# A nanobody against an Ig-like domain-containing protein

The target is an Ig-like domain-containing protein from Eubacteriales.

Target sequence: MKEYVSVTAKFDEDGSLLPLVINWDDGRKYKIDKITDIRFASSLKSGGVGVRYTCQIMNHTRYLYLESNRWFVEK

Starting nanobody, numbered sequentially rather than by an antibody scheme: EVQLVESGGGLVQPGRSLTLSCAASGFTIRTAFLGWYRQAPGKQRELVAAIFGSITGYADSVKGRFTISRDNAKNSIYLQMNSLRPEDTALYYCAAENLVTDDDYWGQGTQVTVSS

Backbone model:
């Protein structure tokens, strides 16, 4: 199940969109220490294309997804 | 006004190469999601190749044969199609998604026909 989250992100000089902080509704903020992989999601059937970011957050590996202009994690 | 204009389609023999071009106007392609899609008669439109920031991706059916590239100075993207096969015959579309506005833009398409 998708859990939509707010994300602070930047475009770098090459045009890549890089997430920096995950912000939850309850005010929690999780800084992304490192992005170790960026890849397209599996085949999409129409319109939108998803991107999966492999993130290191406090020594844990987490997946963060971007689909169109919305960010989500998996529950 | 946003426009995407494809060119470079045509009739080619199997095993040959073709380069498709897509010129964008009305927006910058540097930060956009950009893709080439194709639709053969009686089939669903499918993503062939995509470029976003520094990453590229390809459908399994074209991996190793097709290459997407972007020229930010010319505000254009390209699809280099090598080792063409009859099953690559389709109408090829350039598409862009503006992630800030969530707008999608499509070109009119350019026909590629691969036959003996």
């Amino acid at each position: 199940m998708k859990e939509y989250v707010s994300v602070t992100a930047k475009f770098d000089e090459d045009g890549s969109l890089l997430p920096l902080v995950i912000n939850w509704d309850d005010g929690r903020k999780y800084k992304i220490d490192k992005i170790t992989d960026i890849r397209f999601a599996s085949s999409l059937k129409s319109g939108g294309v998803g991107v999966r970011y492999t993130c290191q957050i406090m020594n844990h590996t987490r997946y963060l997804y971007l689909e169109s202009n919305r960010w989500f994690v998996e529950k | 006004e946003v426009q995407l204009v494809e060119s470079g389609g045509g009739l080619v023999q199997p095993g040959r190469s073709l380069t498709l071009s897509c010129a964008a106007s009305g927006f910058t392609i540097r930060t956009a999601f950009l893709g080439w899609y194709r639709q053969a008669p009686g089939k669903q439109r499918e993503l062939v190749a995509a470029i976003f920031g520094s990453i590229t991706g390809y459908a399994d059916s074209v991996k190793g044969r097709f290459t997407i590239s972007r020229d930010n100075a010319k505000n254009s993207i390209y699809l280099q199609m090598n080792s063409l096969r009859p099953e690559d015959t389709a109408l090829y579309y350039c598409a862009a998604e503006n992630l800030v506005t969530d707008d999608d833009y499509w070109g009119q398409g350019t026909q590629v026909t691969v036959s003996s």

All structures and outcomes here are computed predictions, untested by experiment.

## CDR3 and the target's Phe11

The first trial makes the edits Leu99Pro and Asp102Gly in CDR3 and is predicted to improve binding. Leu99 rests against target Ser68, whereas Pro99 meets the ring of target Phe11. Gly102 gives up most of the aspartate's contact with target Asn69, but the binder's Val100 gains a backbone hydrogen bond to that residue and also reaches Phe11. A rigid proline and a flexible glycine may together reshape the loop, though their contributions cannot be separated. This design becomes the parent, the running best on which further edits are made.

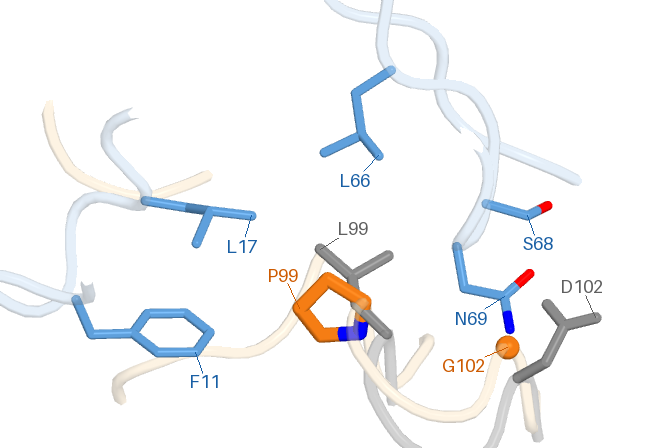
Leu99Pro and Asp102Gly, with old side chains in gray, new ones in orange, and target residues including Phe11, Ser68 and Asn69 in blue. These views use one predicted model apiece and draw its polar contacts as dashes; a bond that most other predictions lack is treated as absent in the text.

## Around the target's Phe40 and Ser68

Ala50Phe and Thr56Ile, both in CDR2, bring a large predicted loss. In the parent, Ala50 lies against target Phe40, which Thr56 only grazes. The variant cannot be placed reliably on the target, so its contacts are unknown. A phenyl ring may be too large for a space that suits a methyl group.

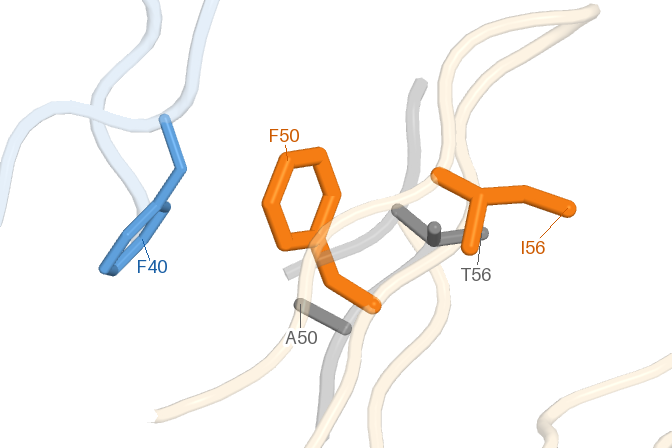
Ala50Phe and Thr56Ile beside target Phe40.

In CDR3, the combination of Glu97Gln, Pro99Leu and Val100His is predicted to impair binding severely. It alters the glutamate that hydrogen-bonds to target Ser68, along with the proline and valine that cover target Phe11. No dependable complex emerges. Disruption of the compact nonpolar patch on Phe11 is a plausible cause, but no single edit can be blamed.

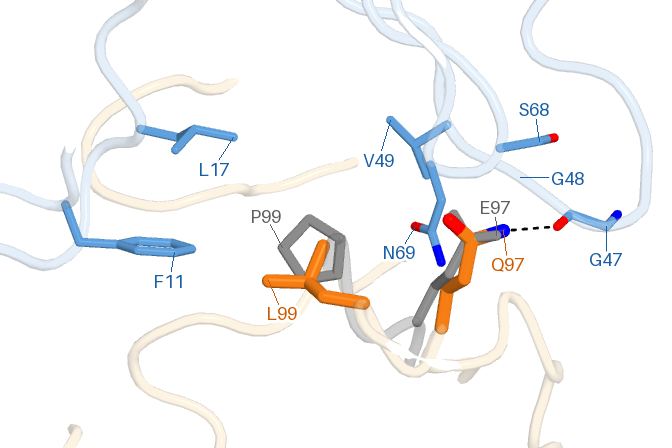
Glu97Gln and Pro99Leu with target Phe11, Val49, Ser68 and Asn69.

## CDR1 and CDR2 along the target's loops and strands

Pairing Arg30Lys in CDR1 with Ile55Thr in CDR2 leaves predicted binding about the same, and the parent stays. Arg30 hydrogen-bonds to the backbone of target Asp12 and Glu13. Lysine keeps the Glu13 bond and the contact with target Gly15, and also lies against target Asp14, preserving a positive charge beside this acidic loop. Thr55, branched at its beta carbon like isoleucine, still meets target Ile38, Arg39 and Phe40.

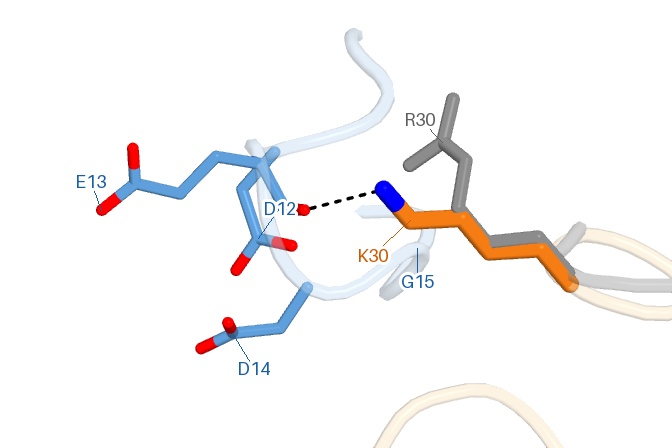
Arg30Lys beside target Asp12, Glu13, Asp14 and Gly15.

A predicted loss follows Ile55Trp and Gly57Tyr in CDR2. Trp55 trades target Arg39 for Asp37, and Tyr57 settles against target Phe40, which glycine scarcely reached. Although new contacts form elsewhere, the binder's Phe52 leaves target Val51 and its Glu97 loses the hydrogen bond to target Ser68. The added rings seem to shift the nanobody, so that extra contact in one place costs fit in another.

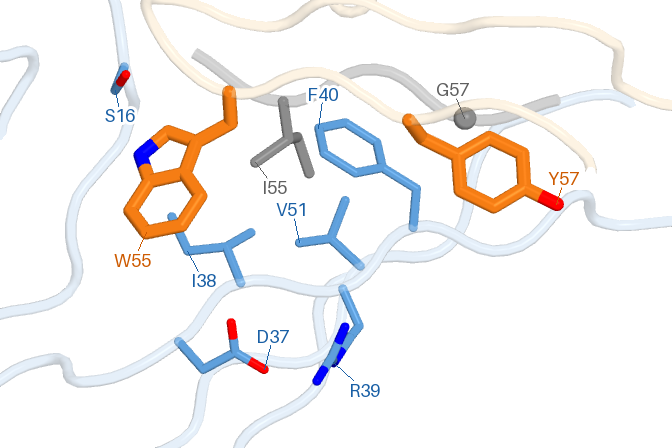
Ile55Trp and Gly57Tyr with target Asp37, Ile38, Arg39 and Phe40.

The neighbouring CDR2 edits Phe52Ile and Gly53His are predicted to impair binding. Phe52 spans a hydrophobic patch formed by target Leu17, Phe40, Val51 and Leu66. Isoleucine picks up target Val49 but lets go of Leu17 and Leu66. His53 makes much more contact than glycine, including a hydrogen bond to the Leu17 backbone, while the binder's Ser54 loses its backbone bond to target Ser16. The additions apparently do not make up for the broad ring and the original seating of the loop.

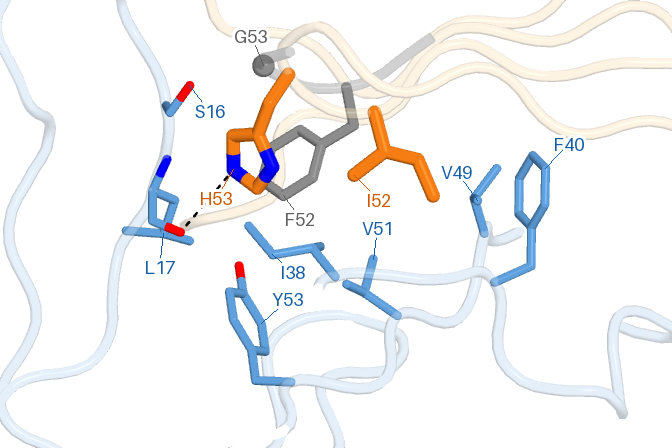
Phe52Ile and Gly53His among target Ser16, Leu17, Phe40, Val49 and Val51.

## The nonpolar surface from Phe11 to Val49 of the target

With Phe33Tyr in CDR1 and Pro99Gln and Thr101Gln in CDR3, the result is a large predicted loss. In the parent, Phe33 touches target Val49, Pro99 touches target Phe11, and Thr101 forms a backbone hydrogen bond with target Asn69. The variant has no trustworthy placement. Bringing a hydroxyl and an amide against nonpolar partners could be costly, because such groups shed water without finding replacement hydrogen bonds.

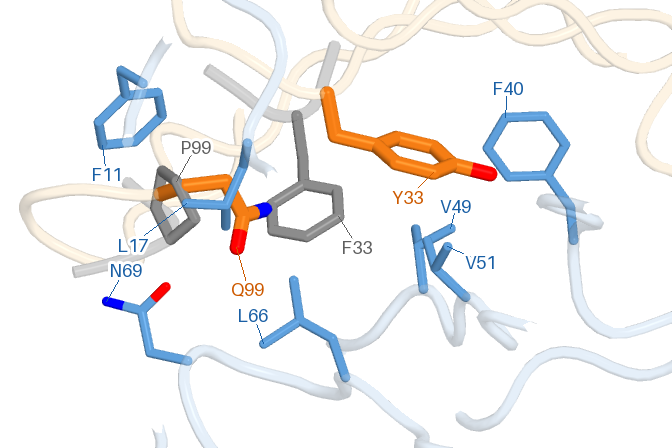
Phe33Tyr and Pro99Gln with target Phe11, Leu17, Val49 and Asn69.

Arg30Ser in CDR1 and Pro99Leu in CDR3 are predicted to impair binding greatly. The binding geometry becomes uncertain. Serine is probably too short to reach the target backbone as arginine does, and leucine removes the proline ring from target Phe11. The starting design does form a modelled complex with Leu99, so any harm from leucine may depend on its company, here Ser30 and Gly102.

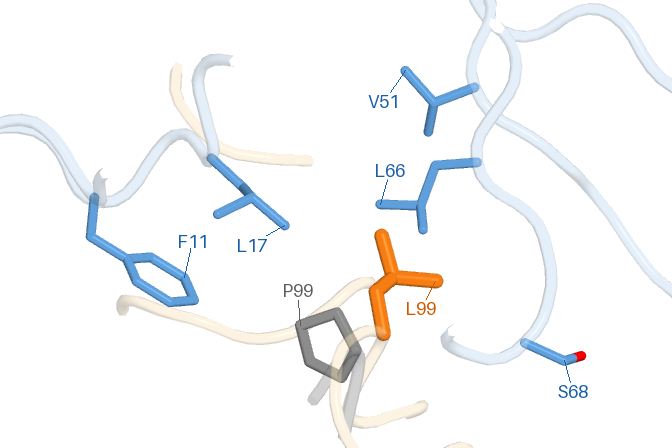
Pro99Leu near target Phe11, Leu17, Leu66 and Ser68.

A trial of Phe33Asp in CDR1 with Phe52Glu and Thr56Leu in CDR2 gives a large predicted loss. No reliable arrangement is found, but the parent's contacts suggest a reason. The rings facing target Val49 and the patch around target Val51 both become carboxylates, which are expensive to bury against hydrocarbon. Thr56 has little contact to lose.

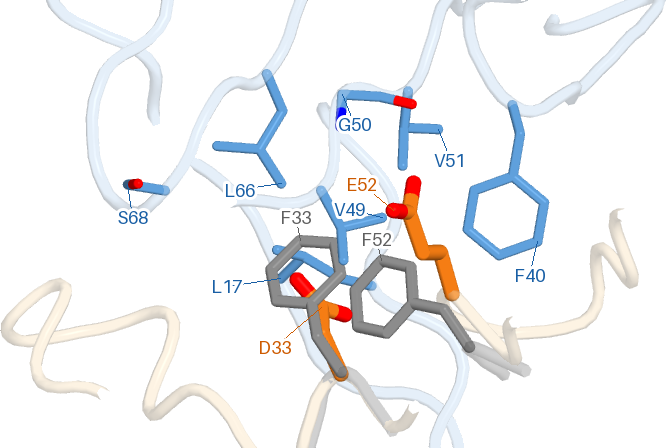
Phe52Glu and Phe33Asp, with the variant laid onto the parent's pose, near target Leu17, Phe40, Val49 and Val51.

Phe33Val, Phe52Ile and Pro99His, one edit in each CDR, are predicted to impair binding sharply. The variant yields no credible complex to inspect. Positions 33 and 52 stay hydrophobic but shrink, while a larger, more polar residue replaces proline beside target Phe11. Phe52Ile has already proved compatible with a defined complex, so it is unlikely to be the whole explanation.

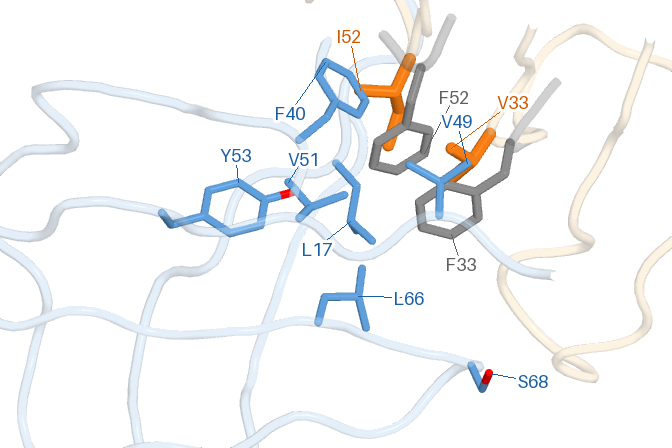
Phe52Ile and Phe33Val with target Leu17, Phe40, Val49 and Leu66.

For Phe33Leu in CDR1 with Phe52Val in CDR2, the outcome is a predicted loss. Val52 retains only target Phe40 from the patch that phenylalanine covers. Position 33 moves from target Val49 to Val51, the binder's Tyr37 takes up contact with Val49, and its Glu97 parts from target Ser68. Hydrophobic character alone seems insufficient at position 52, where reach across the patch probably matters too.

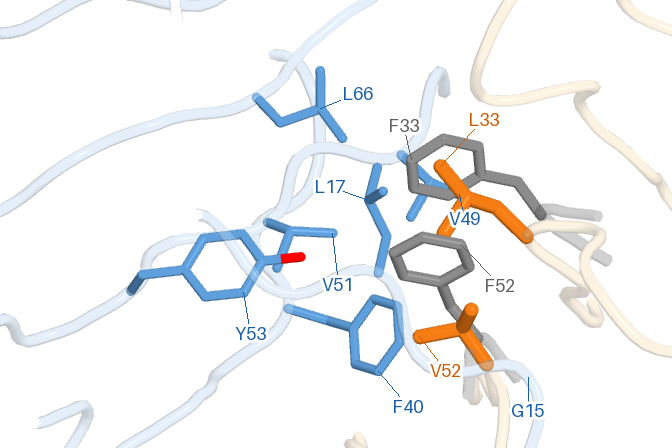
Phe52Val and Phe33Leu facing target Leu17, Phe40, Val49 and Val51.

Combining Phe33Val in CDR1 with Gly53Ser and Ile55Met in CDR2 is predicted to impair binding. Val33 still meets target Val49, Ser53 hydrogen-bonds to target Ser16, and Met55 extends to target Val51. Meanwhile, the binder's Ser54 loses its backbone bond to Ser16 and its Arg30 leaves target Gly15. The same losses accompany Gly53His, hinting that a side chain at position 53 disturbs the loop, although neither trial isolates that effect.

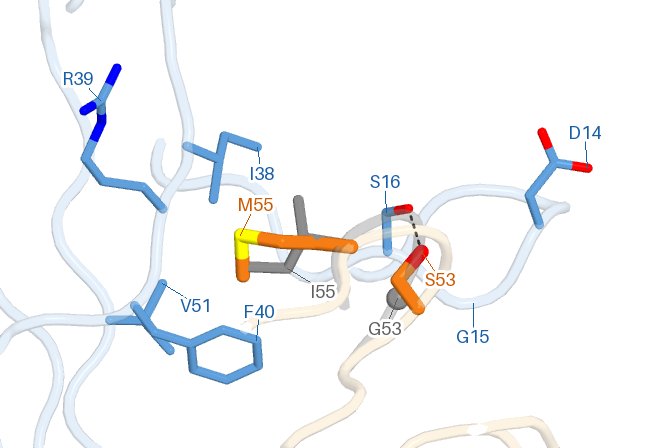
Ile55Met and Gly53Ser with target Ser16, Ile38, Phe40 and Val51.

## CDR1 between the target's acidic loop and Val49

Arg30Lys and Phe33Ile in CDR1, with Asp104Thr in CDR3, produce a predicted gain. Lys30 again gives up the backbone bond to target Asp12, keeps the one to Glu13 and touches Asp14. Ile33 holds target Val49 with a smaller side chain, and position 104 has no stable target contact before or after. The binder's Glu97 loses target Ser68 altogether, so that interaction appears dispensable. The contacts do not clearly explain the gain, and all three edits pass into the new parent.

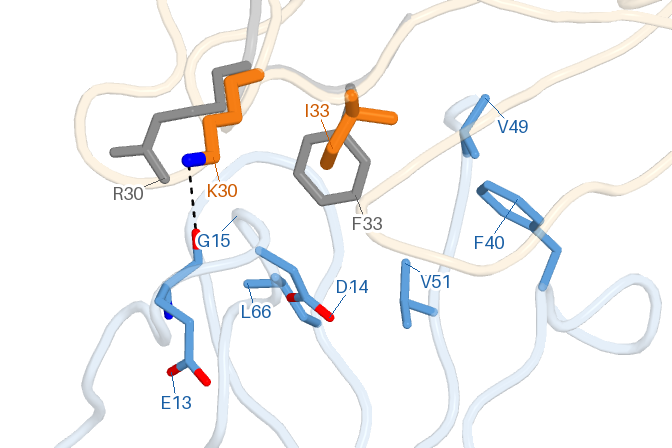
Arg30Lys and Phe33Ile with target Glu13, Asp14, Gly15 and Val49.

The CDR1 edits Lys30Arg and Ile33Val are predicted to impair binding. Arginine recovers the backbone bond to target Asp12, but valine, one carbon smaller than isoleucine, hardly reaches target Val49. The binder's Val100 loses its backbone bond to target Asn69, even as Glu97 regains target Ser68. Since the earlier trial pairing Arg30Lys with Ile55Thr was neutral, thinner packing at position 33 is the likelier cause, though unproven.

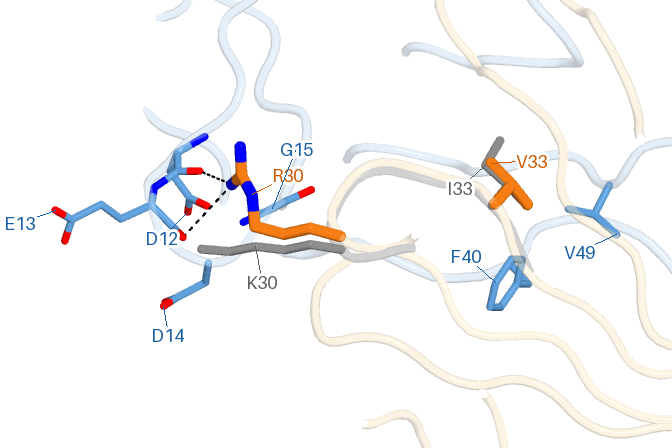
Lys30Arg and Ile33Val with target Asp12, Glu13, Gly15 and Val49.

## CDR2 and the binder residues around target Phe11

Phe52Trp and Gly57Trp in CDR2 make no appreciable difference to predicted binding. Trp52 keeps target Leu17, Phe40 and Val51 and adds Ser16 and Leu66, which Phe52 does not engage in this parent. Trp57 lies against target Phe40 and Leu44. Elsewhere, the binder's Pro99 leaves target Phe11 and its Lys30 leaves target Asp14. The site evidently has room for larger rings, but gains and losses may cancel, and the edits are not kept.

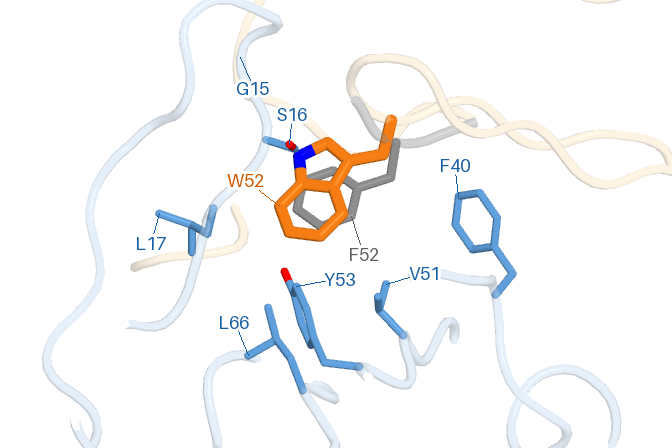
Phe52Trp among target Ser16, Leu17, Phe40, Val51 and Leu66.

Thr31Asp in CDR1 and Ser54Gly in CDR2 lead to a predicted loss. The contacts offer no explanation: position 31 still meets target Phe11, and position 54 still only brushes target Ser16. A carboxylate may be unwelcome beside an aromatic ring and an acidic loop, or a second consecutive glycine may leave CDR2 too mobile.

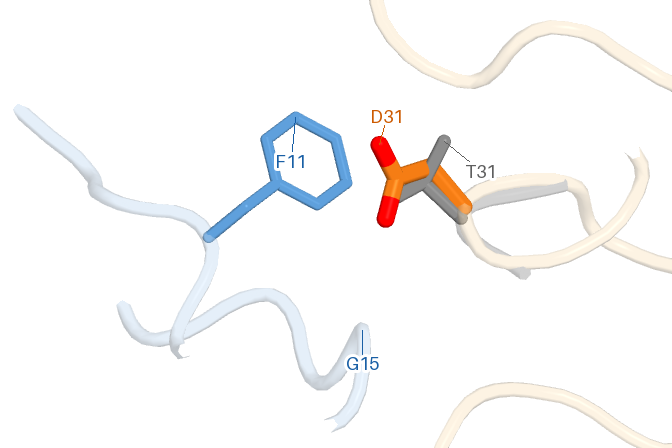
Thr31Asp beside target Phe11 and Gly15.

Together, Ile55Leu in CDR2 and Val100Ser in CDR3 are predicted to impair binding. Leu55 preserves the contacts with target Ile38, Arg39 and Phe40. Ser100 keeps the backbone hydrogen bond to target Asn69 but no longer touches target Phe11. That missing nonpolar contact is the most visible explanation, although leucine's different shape could also contribute.

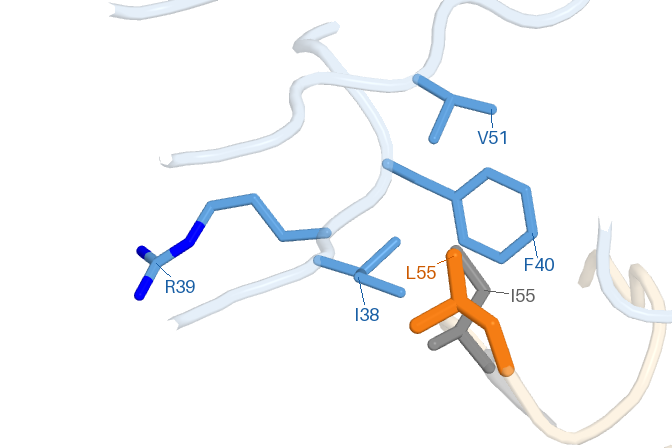
Ile55Leu with target Ile38, Arg39, Phe40 and Val51.

## The interface as a whole

The best design carries Arg30Lys, Phe33Ile, Leu99Pro, Asp102Gly and Asp104Thr. It shows a large predicted gain over the start, and its interface is modelled with moderate confidence.

Final sequence: EVQLVESGGGLVQPGRSLTLSCAASGFTIKTAILGWYRQAPGKQRELVAAIFGSITGYADSVKGRFTISRDNAKNSIYLQMNSLRPEDTALYYCAAENPVTGDTYWGQGTQVTVSS

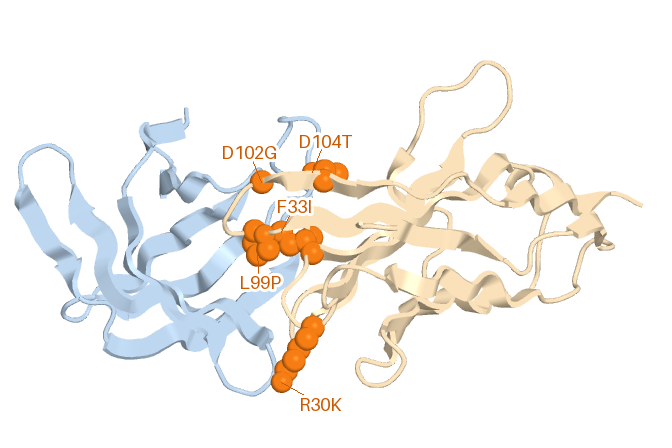
The final complex, with the target in pale blue, the binder in pale orange and the side chains that differ from the start as orange spheres.

The predictions favor a mostly hydrophobic interface edged by backbone hydrogen bonds, though every trial combines edits and each positional preference is an inference. Target Phe11 is best served by the binder's compact, uncharged Thr31, Pro99 and Val100, with Val100 and Thr101 making backbone bonds to target Asn69 and glycine following at 102. The patch of target Leu17, Phe40 and Val51 calls for an aromatic ring at binder position 52, supported by a small Ala50 and a beta-branched residue at 55. Target Val49 suits isoleucine at binder position 33, alongside framework Leu47, and the acidic loop suits a long, positive side chain at 30.

The predictions argue against replacing the binder's Pro99, since every trial that does so ends in a large loss. They also disfavor acidic residues at 31, 33 or 52, a smaller side chain at 52, valine at 33, serine at 100, and added bulk at 50 or 53. Large rings at 57 add contact without a predicted benefit, so close fit to the existing nonpolar patches appears to matter more than a wider interface.